Designing a minibinder for a YgiT-type zinc finger protein

How can a small protein grip a surface that mixes exposed backbone, tyrosine rings and charged side chains? This site, on a bacterial YgiT-type zinc finger domain-containing protein, asks a binder to cover nonpolar surface while finding partners for the polar groups it shields from water.

Target sequence: MYGYKCEYCEGTVQPRTVKREAFKHRDGFVILEDVTIGVCDNCGNRYYSAEILHAVHAIATGAKSPERTEQIPVAHA

Starting binder, 82 residues: GVKIEFTKTDDGILVKVTFPVDEKTGLYDVDVPTKDDGQPLPVELKNGKVTIEVLFPKSAKKVRLVIIYKVNGKIERIRINQ

Co-folded model of the target and the binder:
């Protein structure tokens, strides 16, 4: 479902397939690859479908296995 | 109708939003903007309604949630700003 007005500007939320999108979940991240999300064509704000959020939650909670895991550098600035 | 419930928990504020879906097959799309501090929880579909739960942790600066969904061929929006 796309083609609706952005909540924050006069742009239109359009479908975009991105190579990688990081989703915050508690203290970590889940990365989905080649995922179609909504992106406002004016301000760039992102919109995630319920289907995507279900997939992120399932991976983050261990209900679905990820294809692979990656190490993420963590530091204090 | 739309039903919105706020519950204080030890982990923060739980927001529960219930709204109708298209047709008796329950087909729907929901788009949630990414600008809030909420953590979406599993979605429940029952009796032609969808329930979305979002937990806003105690560290969240505000409770802001927008649900954009389609029902009867029309785009509807539920806006929560606390």
């Amino acid at each position: 479902m796309y083609g609706y007005k952005c909540e924050y500007c006069e742009g239109t939320v359009q479908p975009r397939t991105v190579k990688r999108e990081a989703f915050k979940h508690r203290d970590g991240f889940v990365i989905l690859e080649d995922v179609t999300i909504g992106v406002c064509d004016n301000c760039g704000n992102r919109y995630y479908s319920a289907e995507i959020l279900h997939a992120v939650h399932a991976i983050a909670t261990g209900a679905k296995s990820p294809e692979r895991t990656e190490q993420i550098p963590v530091a204090h600035a | 109708g739309v039903k919105i419930e706020f519950t204080k928990t030890d982990d923060g504020i739980l927001v529960k939003v219930t709204f109708p879906v298209d047709e008796k097959t329950g087909l729907y799309d929901v788009d949630v903007p990414t600008k809030d501090d909420g953590q979406p929880l599993p979605v429940e579909l029952k009796n032609g309604k969808v329930t979305i739960e979002v937990l806003f942790p105690k560290s969240a600066k505000k409770v802001r949630l927008v649900i954009i969904y389609k029902v009867n061929g029309k785009i509807e929006r539920i806006r929560i700003n606390q």

All structures and binding effects here are computed, and experiments might show something different. Each design is made from, and compared with, the best so far, called the working design.

1. Q: What does I68V/Y69F/R77K do? In binder strands 6 and 7, I68 touches target Y4 and Y47, Y69 grazes target M1, and R77 hydrogen-bonds to the target's K5 backbone and forms a salt bridge with its E7. A: Predicted binding is greatly reduced. No reliable bound structure emerges, so a loss of reach at 68 or of arginine's bonding geometry at 77 is only a possible cause.

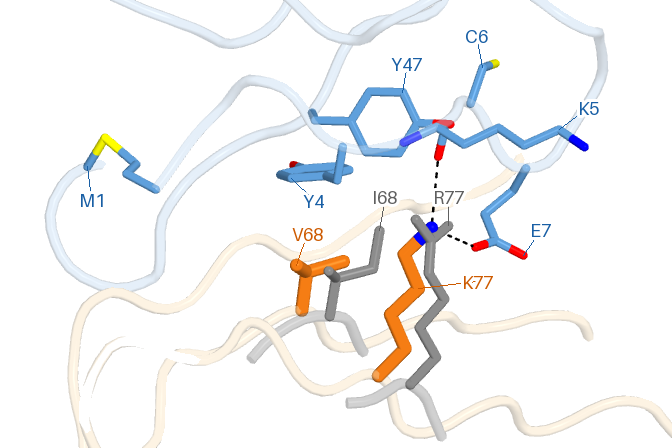
R77K and I68V near target Y4, K5, E7 and Y47, with old side chains gray, new ones orange and target residues blue. Throughout, dashed lines are the polar contacts of just the one model drawn; only those that persist from model to model count as bonds in the text.

2. Q: What about D31Q, in strand 3, where the aspartate touches and hydrogen-bonds to target Y4? A: Predicted binding is reduced. The binder's placement is uncertain, leaving no contacts to explain why.

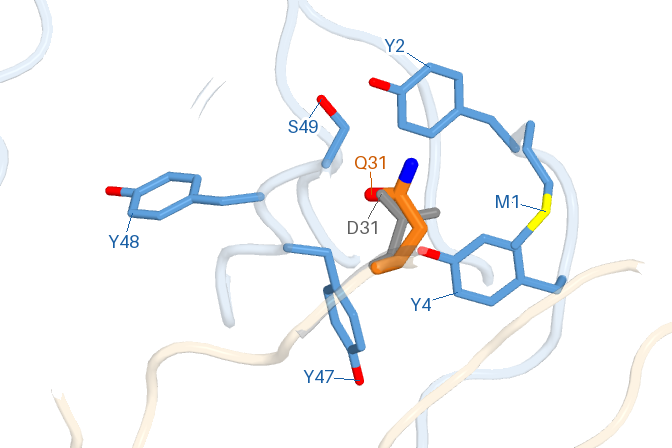
D31Q with target Y2, Y4 and S49.

3. Q: How does D31Q/P33K fare, replacing both that aspartate and a strand 3 proline resting against target Y8 and Y47? A: Predicted binding is improved, and this becomes the working design. Q31 touches target Y2, Y4 and S49. K33 keeps both tyrosine contacts and adds hydrogen bonds to target N45 and the R46 backbone, while binder L27 and Y28 also gain contacts. Only P33K separates this from design 2, so lysine makes the difference, probably by offering both a hydrocarbon stem and a bonding tip.

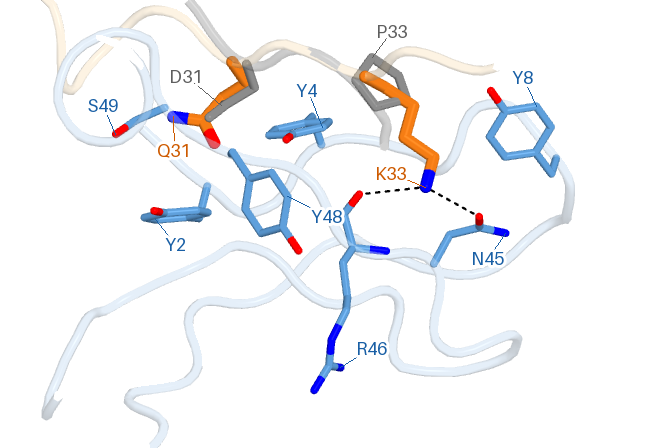
D31Q/P33K with target Y4, Y8, N45, R46 and S49.

4. Q: What follows from L27K/V43L? Loop residue L27 touches target A50 and E51 and shares backbone hydrogen bonds with them; V43, in strand 4, touches target A50 and bonds through its backbone to target H54. A: The pair reduces predicted binding. K27 only brushes target E51, while L43 still meets A50, suggesting that the loop has lost its hold.

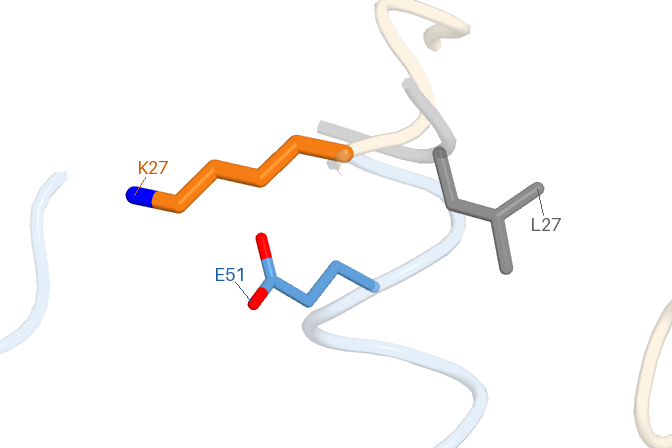
L27K beside target E51, with the old binder overlaid on the new pose.

5. Q: And V30H/Q31S, in strand 3? V30 touches target A50 and pairs with its backbone, while Q31 contacts target Y2, Y4 and S49. A: Predicted binding is sharply reduced. H30 hydrogen-bonds to target A50 and E51, and S31 to target Y4, but the backbone pairing at 30 disappears, as does packing by binder L27 and Y28. The new bonds seem a poor exchange.

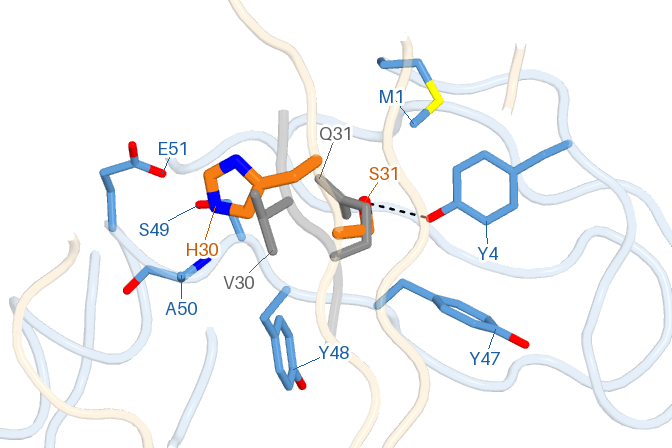
V30H/Q31S with target Y4, S49, A50 and E51.

6. Q: What happens with K33V, where the lysine lies against target Y8 and Y47 and bonds to N45 and R46? A: There is a large reduction in predicted binding. Valine keeps the tyrosine contacts but loses the hydrogen bonds, and binder L27 and Y28 lose packing. Covering the rings is apparently not enough.

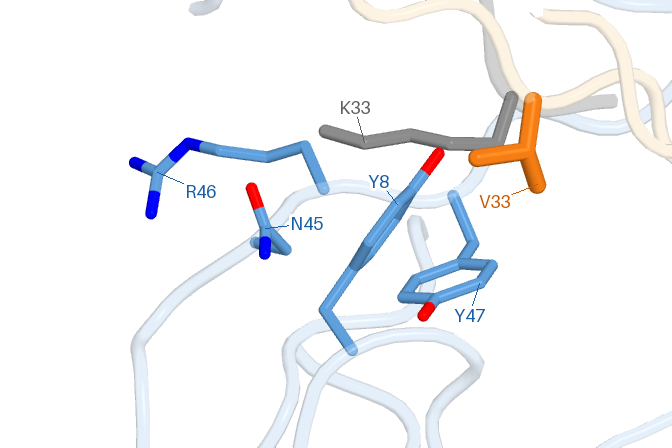
K33V with target Y8, N45, R46 and Y47.

7. Q: How does L27E/V32I/V71K compare? L27 holds target A50 and E51; V32, in strand 3, pairs with the target's Y48 backbone and touches its L53; V71, in strand 6, has no stable target contact. A: Predicted binding is reduced. None of the new residues engages the target steadily, and binder Y28 and K35 lose contacts too. No single substitution can be blamed.

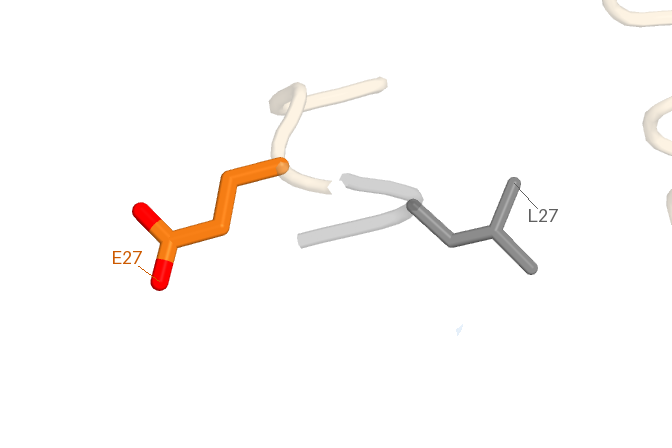
L27E, with the old binder overlaid on the new pose and no target residue near enough to draw.

8. Q: What comes of D29E/V43I/R77W? Loop residue D29 bonds to the target's M1 backbone, V43 meets its A50 and H54, and R77 engages its K5 and E7. A: Predicted binding is greatly reduced, and no dependable pose results. Tryptophan cannot form a salt bridge, which may contribute.

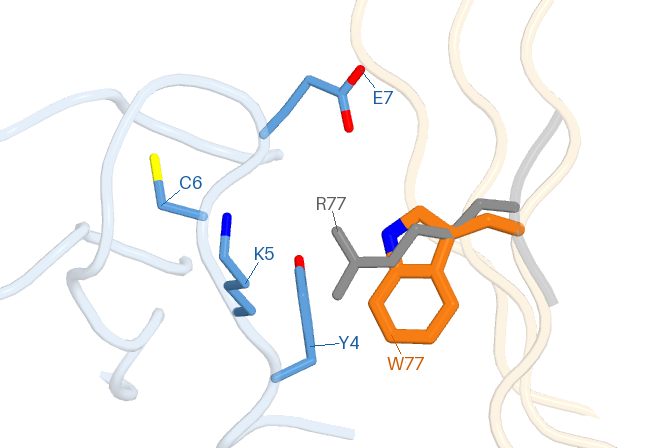
R77W with target Y4, K5, C6 and E7.

9. Q: What about V32Q/V66P/R77E? V32 meets target Y48 and L53, while V66, in strand 6, and R77 both contact target E7. A: These substitutions strongly reduce predicted binding. The bound arrangement is uncertain, but each has a plausible cost: glutamine is polar beside a leucine, proline disrupts strands, and glutamate would repel target E7.

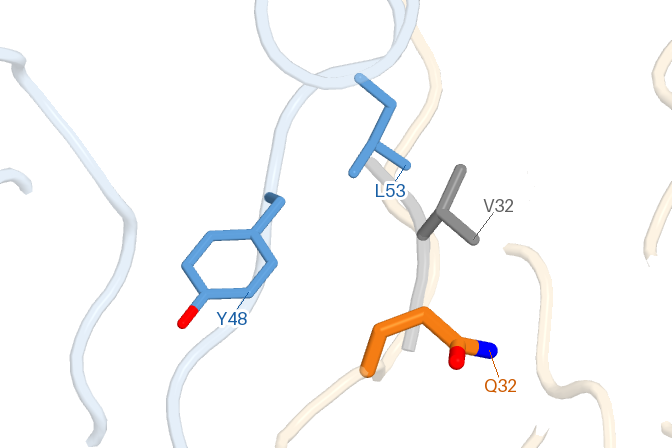
V32Q with target Y48 and L53, the variant overlaid on the earlier design's pose.

10. Q: What does L27E/Y28K/V32I do? In the binder loop, L27 holds target A50 and E51 and Y28 touches target Y2, while V32 meets target Y48 and L53. A: Predicted binding is improved, and all three are carried forward. E27 stays against target A50 and E51, and I32 keeps valine's contacts. K28 pairs with the target's M1 backbone and touches its E51, whose charge may suit lysine. Design 7 shares L27E and V32I, which points toward Y28K, although V71K there clouds the comparison.

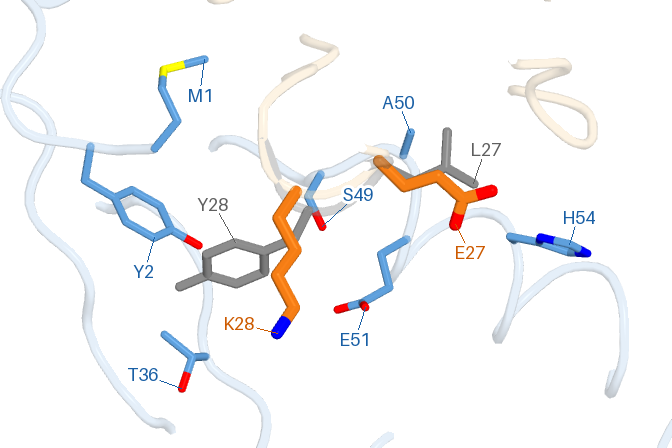
L27E and Y28K with target M1, Y2, A50, E51 and H54.

11. Q: How does K28I fare, replacing the lysine that meets target M1 and E51? A: Predicted binding is greatly reduced. I28 makes no lasting contact, and binder E27 loses its hold on target A50 and E51. Lysine probably helps seat the whole loop.

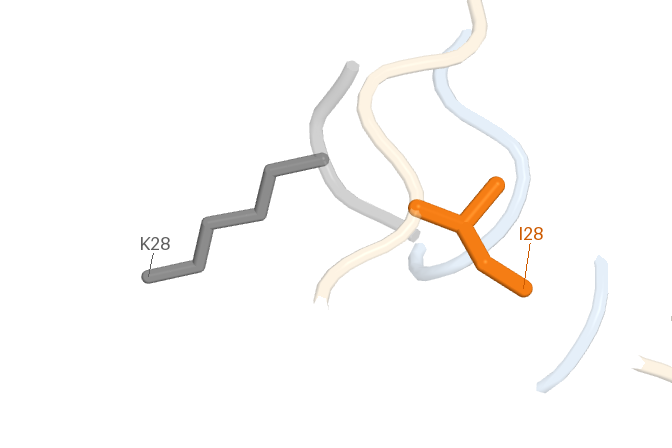
K28I, with the old binder overlaid on the new pose and no target residue within drawing range.

12. Q: And V30F/V66L, where the valines touch target A50 and E7 respectively? A: The result is reduced predicted binding. F30 keeps its backbone bond to target A50 but no longer nestles against it, L66 still touches E7, and binder K33 loses packing with target N45. The extra bulk may disturb the fit.

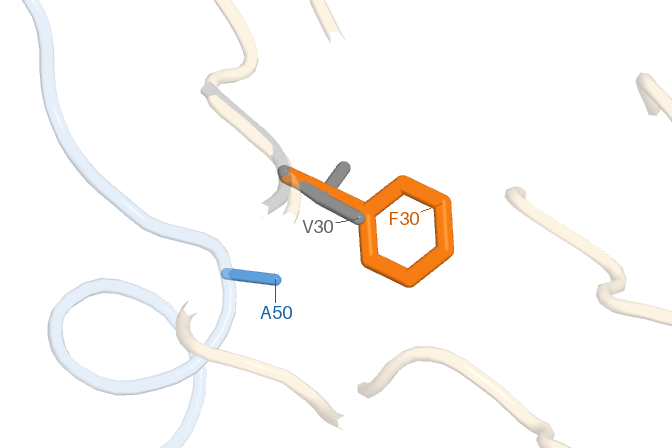
V30F beside target A50.

13. Q: What follows from P40K, in strand 4, where proline rests on target L53? A: Predicted binding is reduced. Lysine touches the same leucine, so the contacts do not explain the loss.

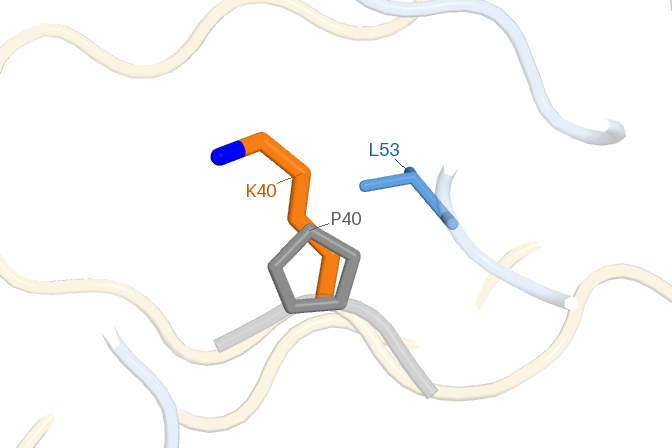
P40K beside target L53.

14. Q: What follows from P42L, in strand 4, where proline rests on target H57? A: Predicted binding is improved, and L42 joins the working design. It keeps that contact, while binder L41 gains target H25 and R26, and binder I32 gains target A50. Removing proline's backbone constraint here may let the strand settle closer.

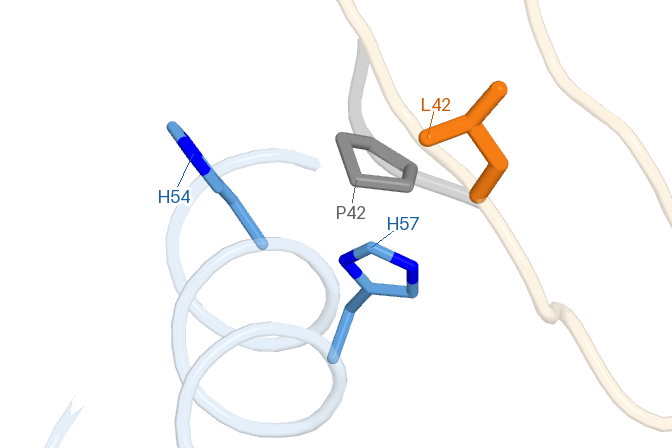
P42L with target H54 and H57.

15. Q: How does V30F/I68V compare, with V30 lying against target A50 and I68 against target Y4 and Y47? A: Predicted binding is sharply reduced. F30 retains the A50 contacts, but V68 touches target M1 and Y4 without reaching Y47, and binder K33 loses its bond to target R46. Poorer coverage of the tyrosines is a plausible cause, though neither substitution is tested alone.

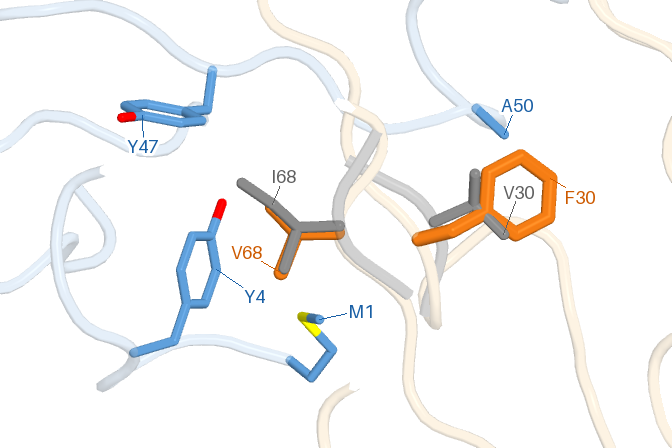
V30F/I68V with target M1, Y4, Y47 and A50.

16. Q: What happens with I32V, where isoleucine pairs with the target's Y48 backbone and touches its A50 and L53? A: Predicted binding is essentially unchanged, and the working design keeps I32. Valine loses only the A50 contact, so the extra methyl group seems to matter little.

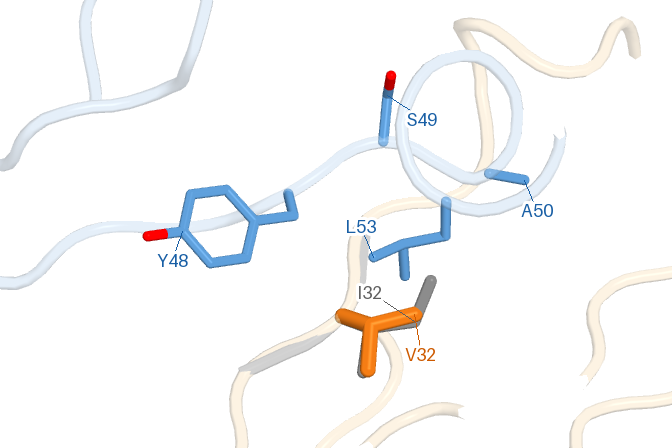
I32V with target Y48, A50 and L53.

17. Q: What about K33F, where lysine touches target Y8, N45 and Y47 and bonds to N45 and R46? A: This reduces predicted binding. Phenylalanine preserves the packing but not the hydrogen bonds, suggesting, as valine does, that lysine's polar tip matters.

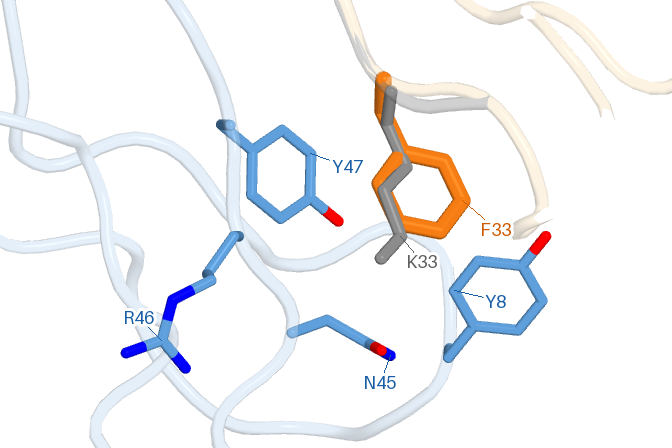
K33F with target Y8, N45, R46 and Y47.

18. Q: What does D29M/K35L/R77D do? Loop residues D29 and K35 respectively graze target M1 and touch target Y8, while R77 bonds to target K5 and E7. A: Predicted binding is greatly reduced. M29 and L35 contact the same partners, but D77 has no steady one. Binder K28 and Q31 also lose bonds to target M1, and binder D11 its salt bridge with target R26. Reversing the charge near target E7 is a likely contributor, though not isolated.

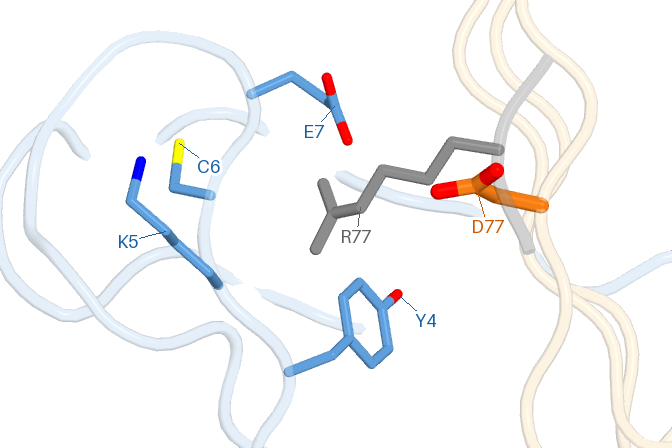
R77D with target Y4, K5, C6 and E7.

The best overall is design 14, which carries L27E/Y28K/D31Q/V32I/P33K/P42L. Its predicted binding is greatly improved over the start, and its interface is modelled with confidence.

Final sequence: GVKIEFTKTDDGILVKVTFPVDEKTGEKDVQIKTKDDGQPLLVELKNGKVTIEVLFPKSAKKVRLVIIYKVNGKIERIRINQ

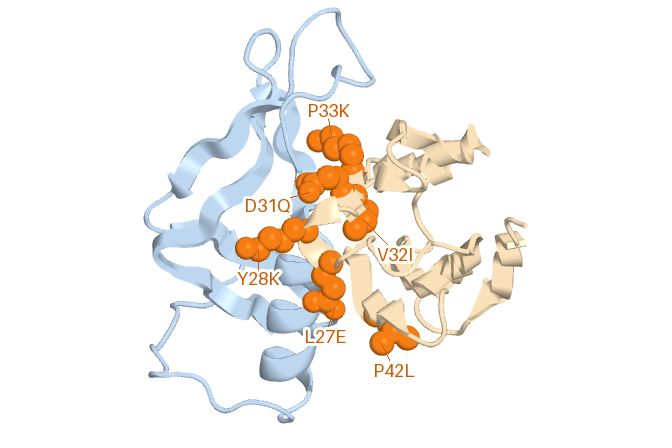
The final complex, with the target pale blue, the binder pale orange and side chains that differ from the start as orange spheres.

The predictions favor a binder whose strand 3 pairs with the backbone of target Y48 and A50, using compact side chains: valine at 30, and valine or isoleucine at 32. They favor lysine at 33, alongside Q31, to combine tyrosine packing with hydrogen bonds, and lysine at 28, alongside E27, to hold the loop against target M1 and E51. In strand 4, they prefer proline at 40 against target L53, but leucine at 42 against target H57.

They also support keeping binder I68 on target Y4 and Y47, and binder R77 beside target E7, although these positions, like 30, change only in combination with others. They disfavor hydrophobic replacements for the lysines at 28 and 33 and, less certainly, rings at 30, acids at 77, and new side-chain hydrogen bonds gained at the expense of backbone pairing.